The target is a DUF934 domain-containing protein from Gammaproteobacteria, possibly one domain of a longer chain: MPKLLKAGSFTIDAWRRLDADAARIADGDALLFPLPVWLARRDALLARDSSHTGIWLNGDEEPEQIAADIHRFGCIAVNFPTFMDGRGFSCGRLLRERYGFRGELRAVGDIFVDQLHFLRRCGFDAFELPDDTSLDTARNCLDAFSVHYQAACDPA

The starting design is an 88-residue minibinder: SLEERFEKMRKAFFKGDTLKKYENGEFDPPDDPYYTVGNIILILKRLGEYELAKKLKKLQKAGDYKGAFKAIREFLKEKYPEEYKKYQ

Here is the predicted structure of the unmutated complex.
């Protein structure tokens, strides 16, 4: 079970990814809608509060497709299909810098602690990490710009 | 695990034309080779491949991404020759 790192600590994850074929959508649940689900059902979802409305983007999906709705989301999760995939890093930057997203920007999928510095520089502020991740290691990787502490988390 | 991530990387490079494209300098926005090479350096350091990681860091700093991916290919060919042949 992955751990959610947020604001420098492991926290309880209130968000749940909606299954692509879900027939029912509970108003009280904080849901991450896969992009196709959002696009297909957008009109029915517009009344949801932003604290319960989020998006799950796959690594190959373009954030422009949600640009008009950017203020509606409390959380956007970006999936990294492989750790080396550069597209999610650019996606995060676009969401923050071009589209002005101010909610929780979450990195999920094939990520590891050494990338946390990179991800943060691209605008990510929440991270789903392997269950065996130590908090001290994660914090050290986020602070990789310290001259004394670059060995494990060297910026590229 | 780190070994599983490295195996996933090898498969991605061996099975598609991605490594060939990168060696020829074909990077389609928003794909940014700075991050791709950087991510590979991070995993190599964790796996103890320090000499390759140093070489890639120098190439990355110089903006020589073609050279970086050629070095990655030669390393993979030398270290995993049967895997390399299998997917060619």
């Amino acid at each position: 079970m992955p751990k959610l790192l947020k604001a420098g600590s492991f926290t309880i994850d209130a968000w749940r990814r909606l299954d692509a074929d879900a027939a029912r959508i509970a108003d009280g649940d904080a849901l991450l809608f896969p992009l196709p689900v959002w696009l297909a059902r957008r009109d029915a979802l517009l009344a949801r509060d932003s604290s319960h409305t989020g998006i799950w983007l796959n690594g190959d999906e373009e954030p422009e497709q949600i640009a008009a709705d950017i203020h509606r989301f409390g959380c956007i999760a970006v999936n990294f299909p492989t750790f080396m995939d550069g597209r999610g890093f650019s996606c995060g930057r676009l969401l923050r810098e071009r589209y002005g997203f101010r909610g929780e920007l979450r990195a999920v999928g094939d990520i590891f602690v050494d990338q946390l510095h990179f991800l943060r520089r691209c605008g990510f502020d929440a991270f789903e990490l392997p269950d065996d991740t130590s908090l001290d290691t994660a914090r050290n990787c986020l602070d990789a710009f310290s001259v004394h502490y670059q060995a494990a988390c060297d910026p590229a | 695990s780190l070994e599983e991530r490295f195996e996933k990387m090898r498969k991605a490079f061996f099975k598609g034309d991605t490594l060939k494209k990168y060696e020829n300098g074909e990077f389609d926005p928003p794909d940014d080779p700075y991050y791709t090479v950087g991510n590979i350096i991070l995993i190599l350091k964790r796996l103890g491949e320090y000499e390759l990681a140093k070489k890639l860091k120098k190439l990355q700093k110089a903006g020589d991404y073609k050279g970086a991916f050629k070095a990655i290919r030669e390393f993979l060919k030398e270290k995993y020759p049967e895997e390399y042949k299998k997917y060619q």

The site is a hydrophobic patch formed by target Phe83, Met84 and Phe112 in loops and Phe89, Phe118 and Cys122 in helices, with Asp110, Asp114 and Gln115 offering polar partners. The binder lays its third helix across this patch, supported by its first helix. All structures and effects on binding described here come from computation, not experiment.

The first mutant changes binder Tyr35 to Met and Lys45 to Ser, both in the third helix. Tyr35 rests against target Phe89, Phe118 and Cys122, while Lys45 only grazes Asp154. The mutant is predicted to bind more weakly than the starting design, which remains the running best. It has no reliable pose, but a flexible methionine may fill this aromatic surface less well than a ring.

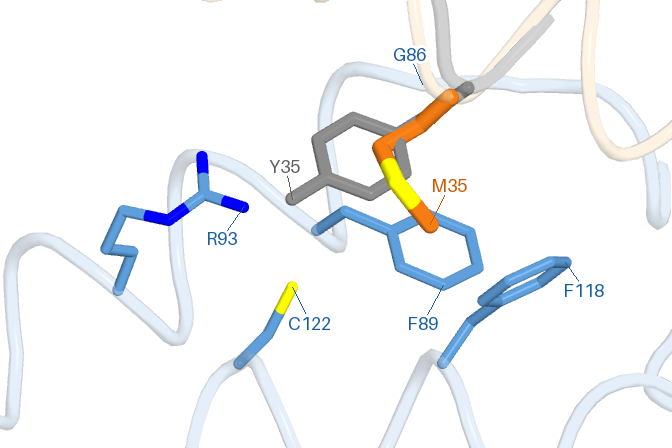
Binder Tyr35 (gray) to Met (orange), with target Phe89, Phe118 and Cys122 in blue. In every panel, a dashed line is a polar contact in that particular model; the text goes by what most predictions agree on, which may be fewer bonds.

Binder Lys8 to Arg, in the first helix, comes with Ile43 to Thr, in the third. The original residues touch target Thr82 and Phe83, respectively. The modelled interaction gets much weaker, and the binder's placement becomes uncertain. Since arginine keeps the positive charge, the likelier cost is putting a smaller, polar threonine against Phe83.

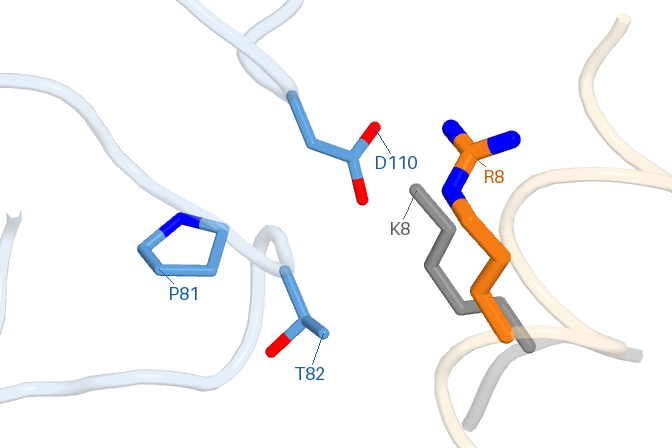
Binder Lys8 to Arg, near target Pro81, Thr82 and Asp110.

Next, binder Tyr35 to Ala is paired with Asn39 to Glu. Asn39 sits one turn from Tyr35 and its aromatic partners, at the center of the interface. It hydrogen-bonds to the backbone of target Phe83 and to Gln115, and lies against Phe83, Met84 and Phe89. This mutant is predicted to bind far more weakly. Its contacts cannot be assigned, but losing a ring and burying a charge could each be costly.

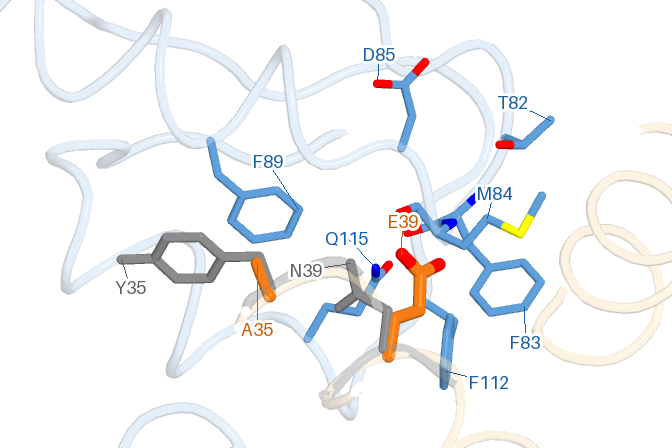
Binder Asn39 to Glu and Tyr35 to Ala, laid onto the starting pose, with target Phe83, Met84, Phe89 and Gln115.

Another mutant takes binder Tyr34 to Trp and the central Asn39 to Lys. Tyr34 leans on target Phe118 and Ala156 and hydrogen-bonds to the latter's backbone. The result is a much weaker modelled interaction, with no dependable pose. Lysine is probably too long and too charged for the asparagine's place, though tryptophan also gives up the tyrosine hydroxyl.

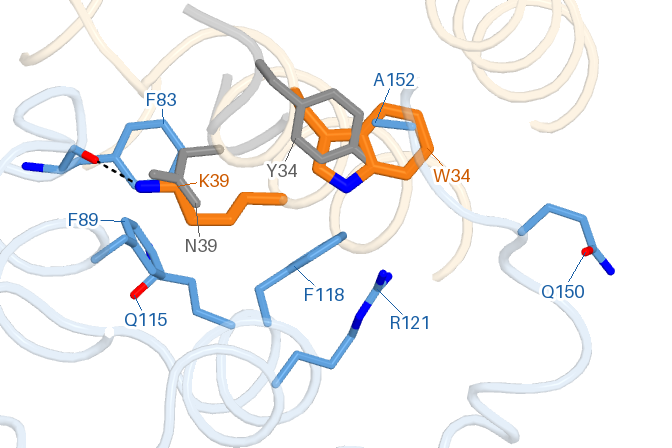
Binder Asn39 to Lys and Tyr34 to Trp, among target Phe83, Phe89, Gln115 and Phe118.

Binder Asn39 to Gln lengthens the side chain that bonds to target Phe83 and Gln115, while Lys45 to Glu reverses a charge in slight contact with Asp154. Together they make the modelled interaction weaker. The pose is unresolved, but one extra methylene could carry the amide past its partners, and the glutamate may be unwelcome near an aspartate.

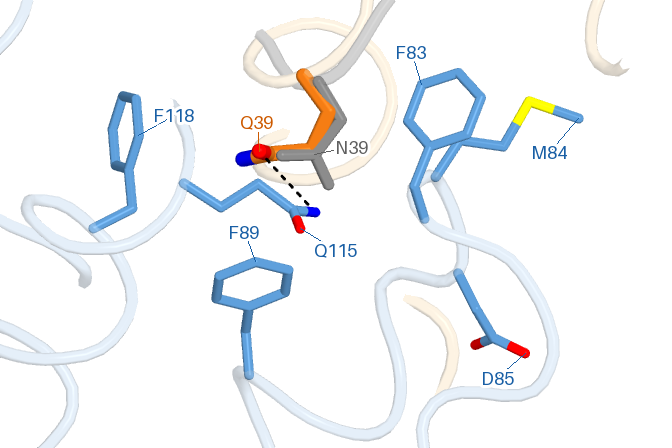
Binder Asn39 to Gln, beside target Phe83, Met84, Phe89 and Gln115.

Binder Arg5 to Ile and Thr36 to Leu replace polar side chains with hydrophobic ones. Arg5, in the first helix, lies along target Phe83 and Phe112, forms a salt bridge with Asp110 and hydrogen-bonds to the Ile111 backbone. Thr36 bonds to the backbone of target Met84. The mutant is predicted to bind much more weakly. No clear pose emerges, plausibly because neither new side chain can supply those polar links.

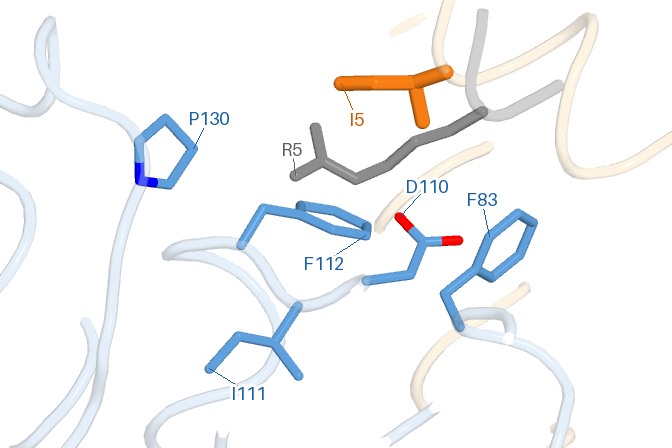
Binder Arg5 to Ile, with target Phe83, Asp110, Ile111 and Phe112.

Binder Asn39 to Pro and Lys45 to Tyr revisit the central bonds to target Phe83 and Gln115 and the marginal contact with Asp154. Here the modelled interaction gets weaker, leaving the new contacts uncertain. Proline cannot donate a hydrogen bond and tends to distort a helix, so it is the more likely cause.

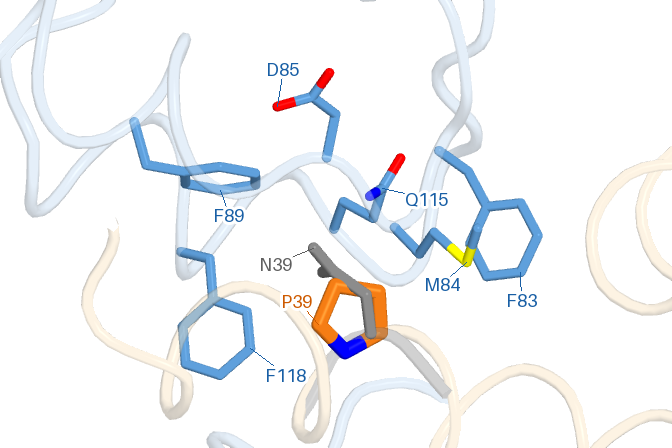
Binder Asn39 to Pro, laid onto the starting pose, with target Phe83, Met84, Phe89 and Gln115.

Binder Asn39 to Trp puts a large ring in place of the amide beside target Phe83. It comes with Gln60 to Ala in the fourth helix, where the glutamine touches target Ala156. The pair is predicted to make the design bind far more weakly. There is no trustworthy pose to inspect, but crowding at the center seems a better explanation than trimming a contact at the edge.

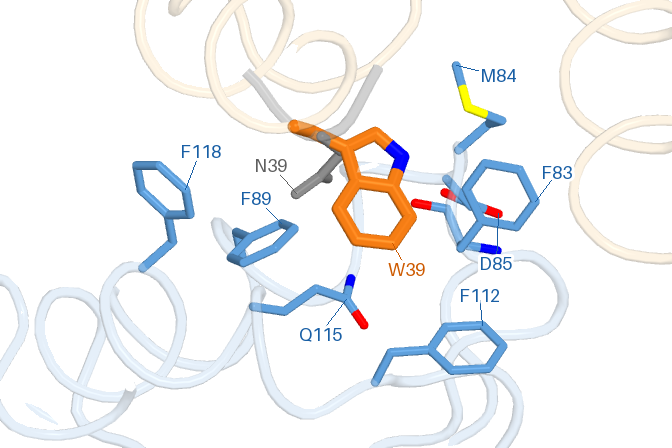
Binder Asn39 to Trp, among target Phe83, Phe89, Phe112 and Gln115.

Binder Tyr35 to Trp and Gln60 to Tyr enlarge the residue facing target Phe89, Phe118 and Cys122 and the one facing Ala156. A weaker modelled interaction follows, without a well-defined pose. Methionine, alanine and tryptophan at position 35 have now all appeared in weaker mutants. This suggests that tyrosine's shape suits the surface, although each came with a second mutation.

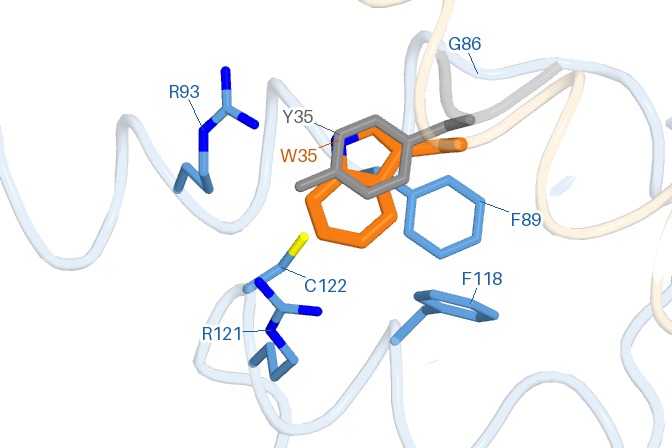
Binder Tyr35 to Trp, with target Phe89, Phe118, Arg121 and Cys122.

Binder Asn39 to Asp keeps the shape of the residue bonded to target Phe83 and Gln115, and Arg46 to Lys keeps the charge of a third-helix residue that forms a salt bridge with target Asp114. The mutant is predicted to bind much more weakly and cannot be placed reliably. A charged aspartate has no side-chain hydrogen to offer a backbone carbonyl, which may be the problem. Lysine may also meet Asp114 less well.

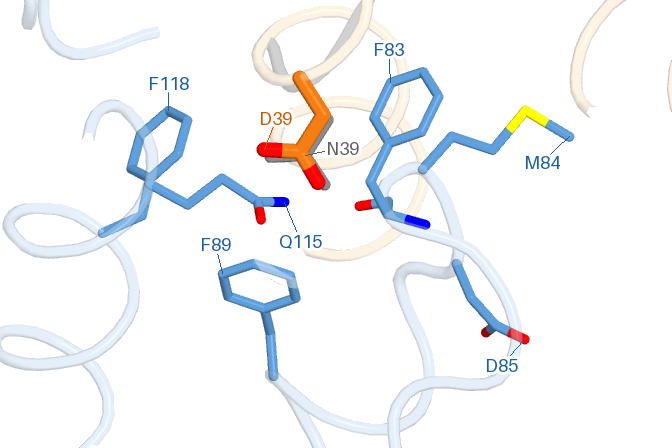
Binder Asn39 to Asp, laid onto the starting pose, with target Phe83, Met84, Asp85 and Gln115.

Binder Asp31 to Glu and Gly38 to Leu both alter the third helix. Asp31, at its start, only brushes target Gly86 and Arg87, and Gly38 scarcely reaches Phe118 and Ala156. The modelled interaction gets much stronger, and this mutant becomes the running best.

Glu31 now lies against target Arg87, and Leu38 against Phe118. Nearby, binder Asp32 gains a hydrogen bond to target Ser90, and target Gly86 picks up a contact from Tyr35 and a backbone hydrogen bond with Thr36. Binder Tyr34 no longer rests on Ala156. Leucine probably fills a gap over the aromatic ring and steadies the helix, while glutamate adds reach, but their shares cannot be separated.

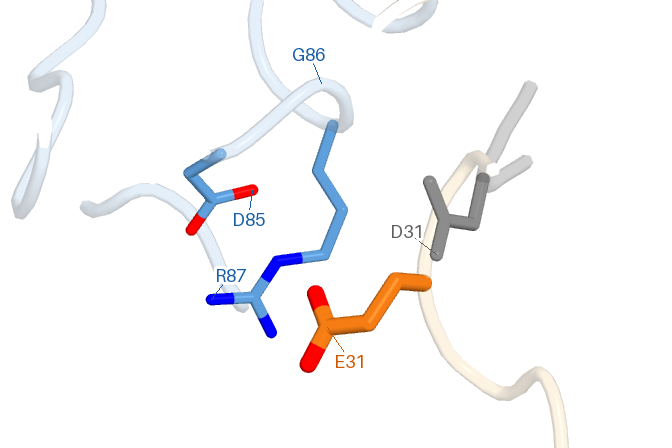
Binder Asp31 to Glu, near target Asp85, Gly86 and Arg87.

On this background come binder Asp32 to Val and Asn39 to Ser. Asp32 touches target Gly86 and bonds to Ser90. Asn39 here bonds to Gln115 and the backbones of Phe83 and Met84, and also contacts Phe89. The mutant is predicted to bind far more tightly, so both mutations join the running best.

Val32 sits against target Gly86 and Arg87. Ser39 keeps the hydrogen bonds to Phe83 and Gln115, giving up the Met84 bond and the Phe89 contact. More of the binder also engages: Tyr22 in the second helix bonds to target Asp85 and Arg87, and loop residue Phe27 meets Arg87. A smaller polar residue at the center may let the helix settle, and removing an acid near target Asp85 may ease its approach. Either mutation could account for the gain.

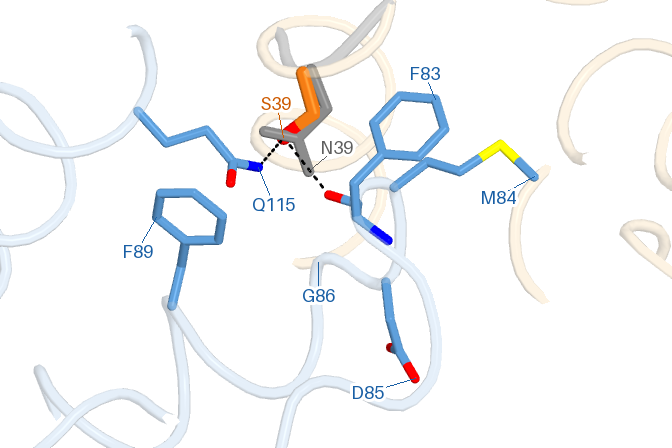
Binder Asn39 to Ser, beside target Phe83, Met84, Phe89 and Gln115.

Binder Pro29 to Asp changes a loop residue resting on target Leu94, and Lys57 to Asn changes a fourth-helix residue that just reaches Tyr149. Predicted binding is about level with the running best, which stays. Asp29 hydrogen-bonds to target Ser90 and forms a salt bridge with Arg93, while Asn57 finds no lasting partner. The new polar links may merely offset the lost Leu94 contact, especially as binder Glu31 can already engage Ser90 and Arg93.

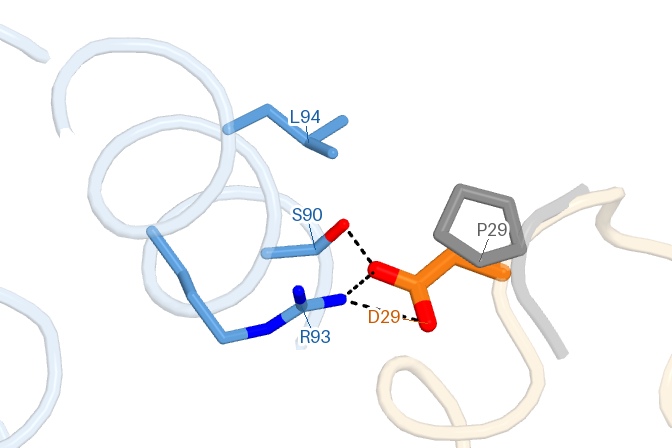
Binder Pro29 to Asp, with target Ser90, Arg93 and Leu94.

Binder Leu38 to Gly removes the side chain on target Phe118, and Ser39 to Thr adds a methyl group to the residue bonded to Phe83 and Gln115. Against the running best, the modelled interaction gets much weaker, and no pose is convincing. This fits a useful role for Leu38, but branched threonine may also crowd the center.

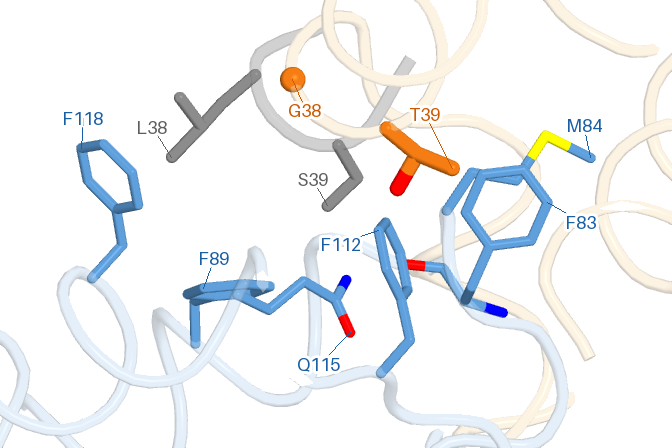
Binder Ser39 to Thr and Leu38 to Gly, laid onto the earlier design's pose, with target Phe83, Gln115 and Phe118.

Binder Ile43 to Phe is combined with Arg46 to Asn. In the running best, Ile43 touches target Phe83 and Phe112, and Arg46 pairs with Asp114. The modelled interaction is essentially unchanged, and neither mutation is kept. Phe43 contacts only Phe83, Asn46 replaces the salt bridge with a hydrogen bond to Asp114, and binder Tyr22 loses its bond to Arg87. Both positions seem to allow alternatives that preserve their hydrophobic or polar role, though opposing effects could be cancelling.

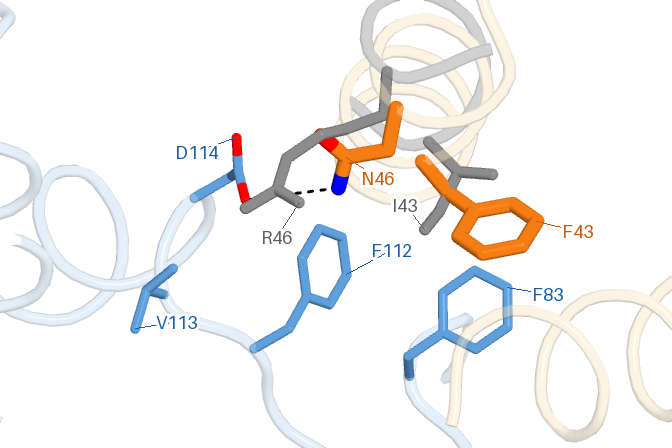
Binder Arg46 to Asn and Ile43 to Phe, with target Phe83, Phe112 and Asp114.

Binder Arg46 to Pro and Lys57 to Asn replace the partner of target Asp114 and the residue skimming Tyr149. This mutant is predicted to bind much more weakly and is not carried forward. Pro46 has no stable contact, Asn57 only grazes target Gln150 and Asp154, and the binder shifts. Its Arg5 loses the links to Asp110 and Ile111 as Lys8 moves against Asp110, and its Ala12 and Phe13 replace Met9 on target Met84. Since Lys57 to Asn also appears in a neutral mutant, proline is the likely cause, both abandoning Asp114 and disturbing the helix.

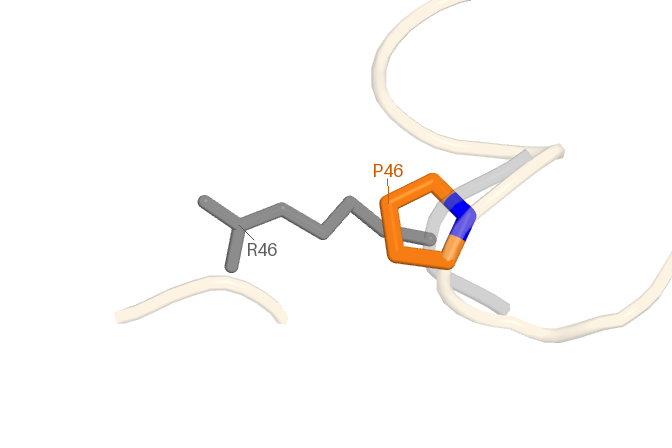
Binder Arg46 to Pro, with the earlier binder laid onto the mutant's pose and no target residue near enough to draw.

The best design overall carries Asp31 to Glu, Asp32 to Val, Gly38 to Leu and Asn39 to Ser. It has a confidently modelled interface and is predicted to bind far more tightly than the start: SLEERFEKMRKAFFKGDTLKKYENGEFDPPEVPYYTVLSIILILKRLGEYELAKKLKKLQKAGDYKGAFKAIREFLKEKYPEEYKKYQ

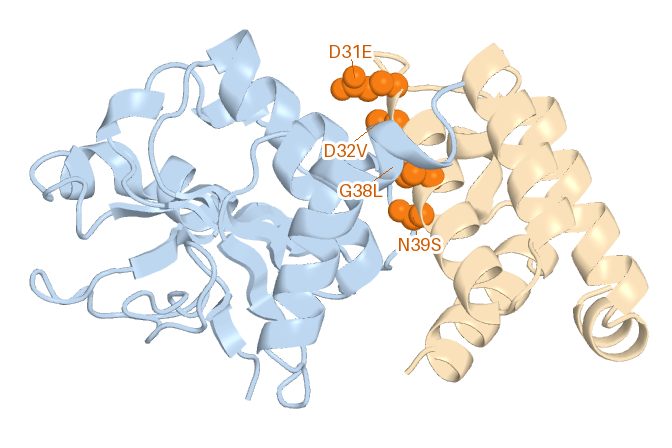
The final complex, with the target pale blue, the binder pale orange and the side chains that differ from the start as orange spheres.

For this target, the predictions favor an unbroken helix that covers the aromatic patch with hydrophobic side chains: binder Tyr35 on target Phe89 and Cys122, Leu38 on Phe118, Leu42 on Phe112 and Phe118, and Ile43, or perhaps phenylalanine, on Phe83. Binder Met9 and Ile40 cover target Met84. At the center they favor a small, neutral hydrogen-bonding residue, Ser39, linked to target Phe83 and Gln115, with binder Thr36 holding the neighboring backbone.

Around this core, the favored design meets target Asp110 with binder Arg5 and Lys8, and Asp114 with Arg46, where asparagine may also serve. On the other flank, binder Tyr22, Phe27 and a hydrophobic Val32 gather around target Arg87, while Glu31 reaches Ser90 and Arg93. The predictions argue against charge or bulk at binder position 39, proline at 39 or 46, glycine at 38, replacing Tyr35, a small polar residue at 43, and purely hydrophobic residues at 5 and 36. Because every mutation comes in a pair, these preferences for single positions remain inferences.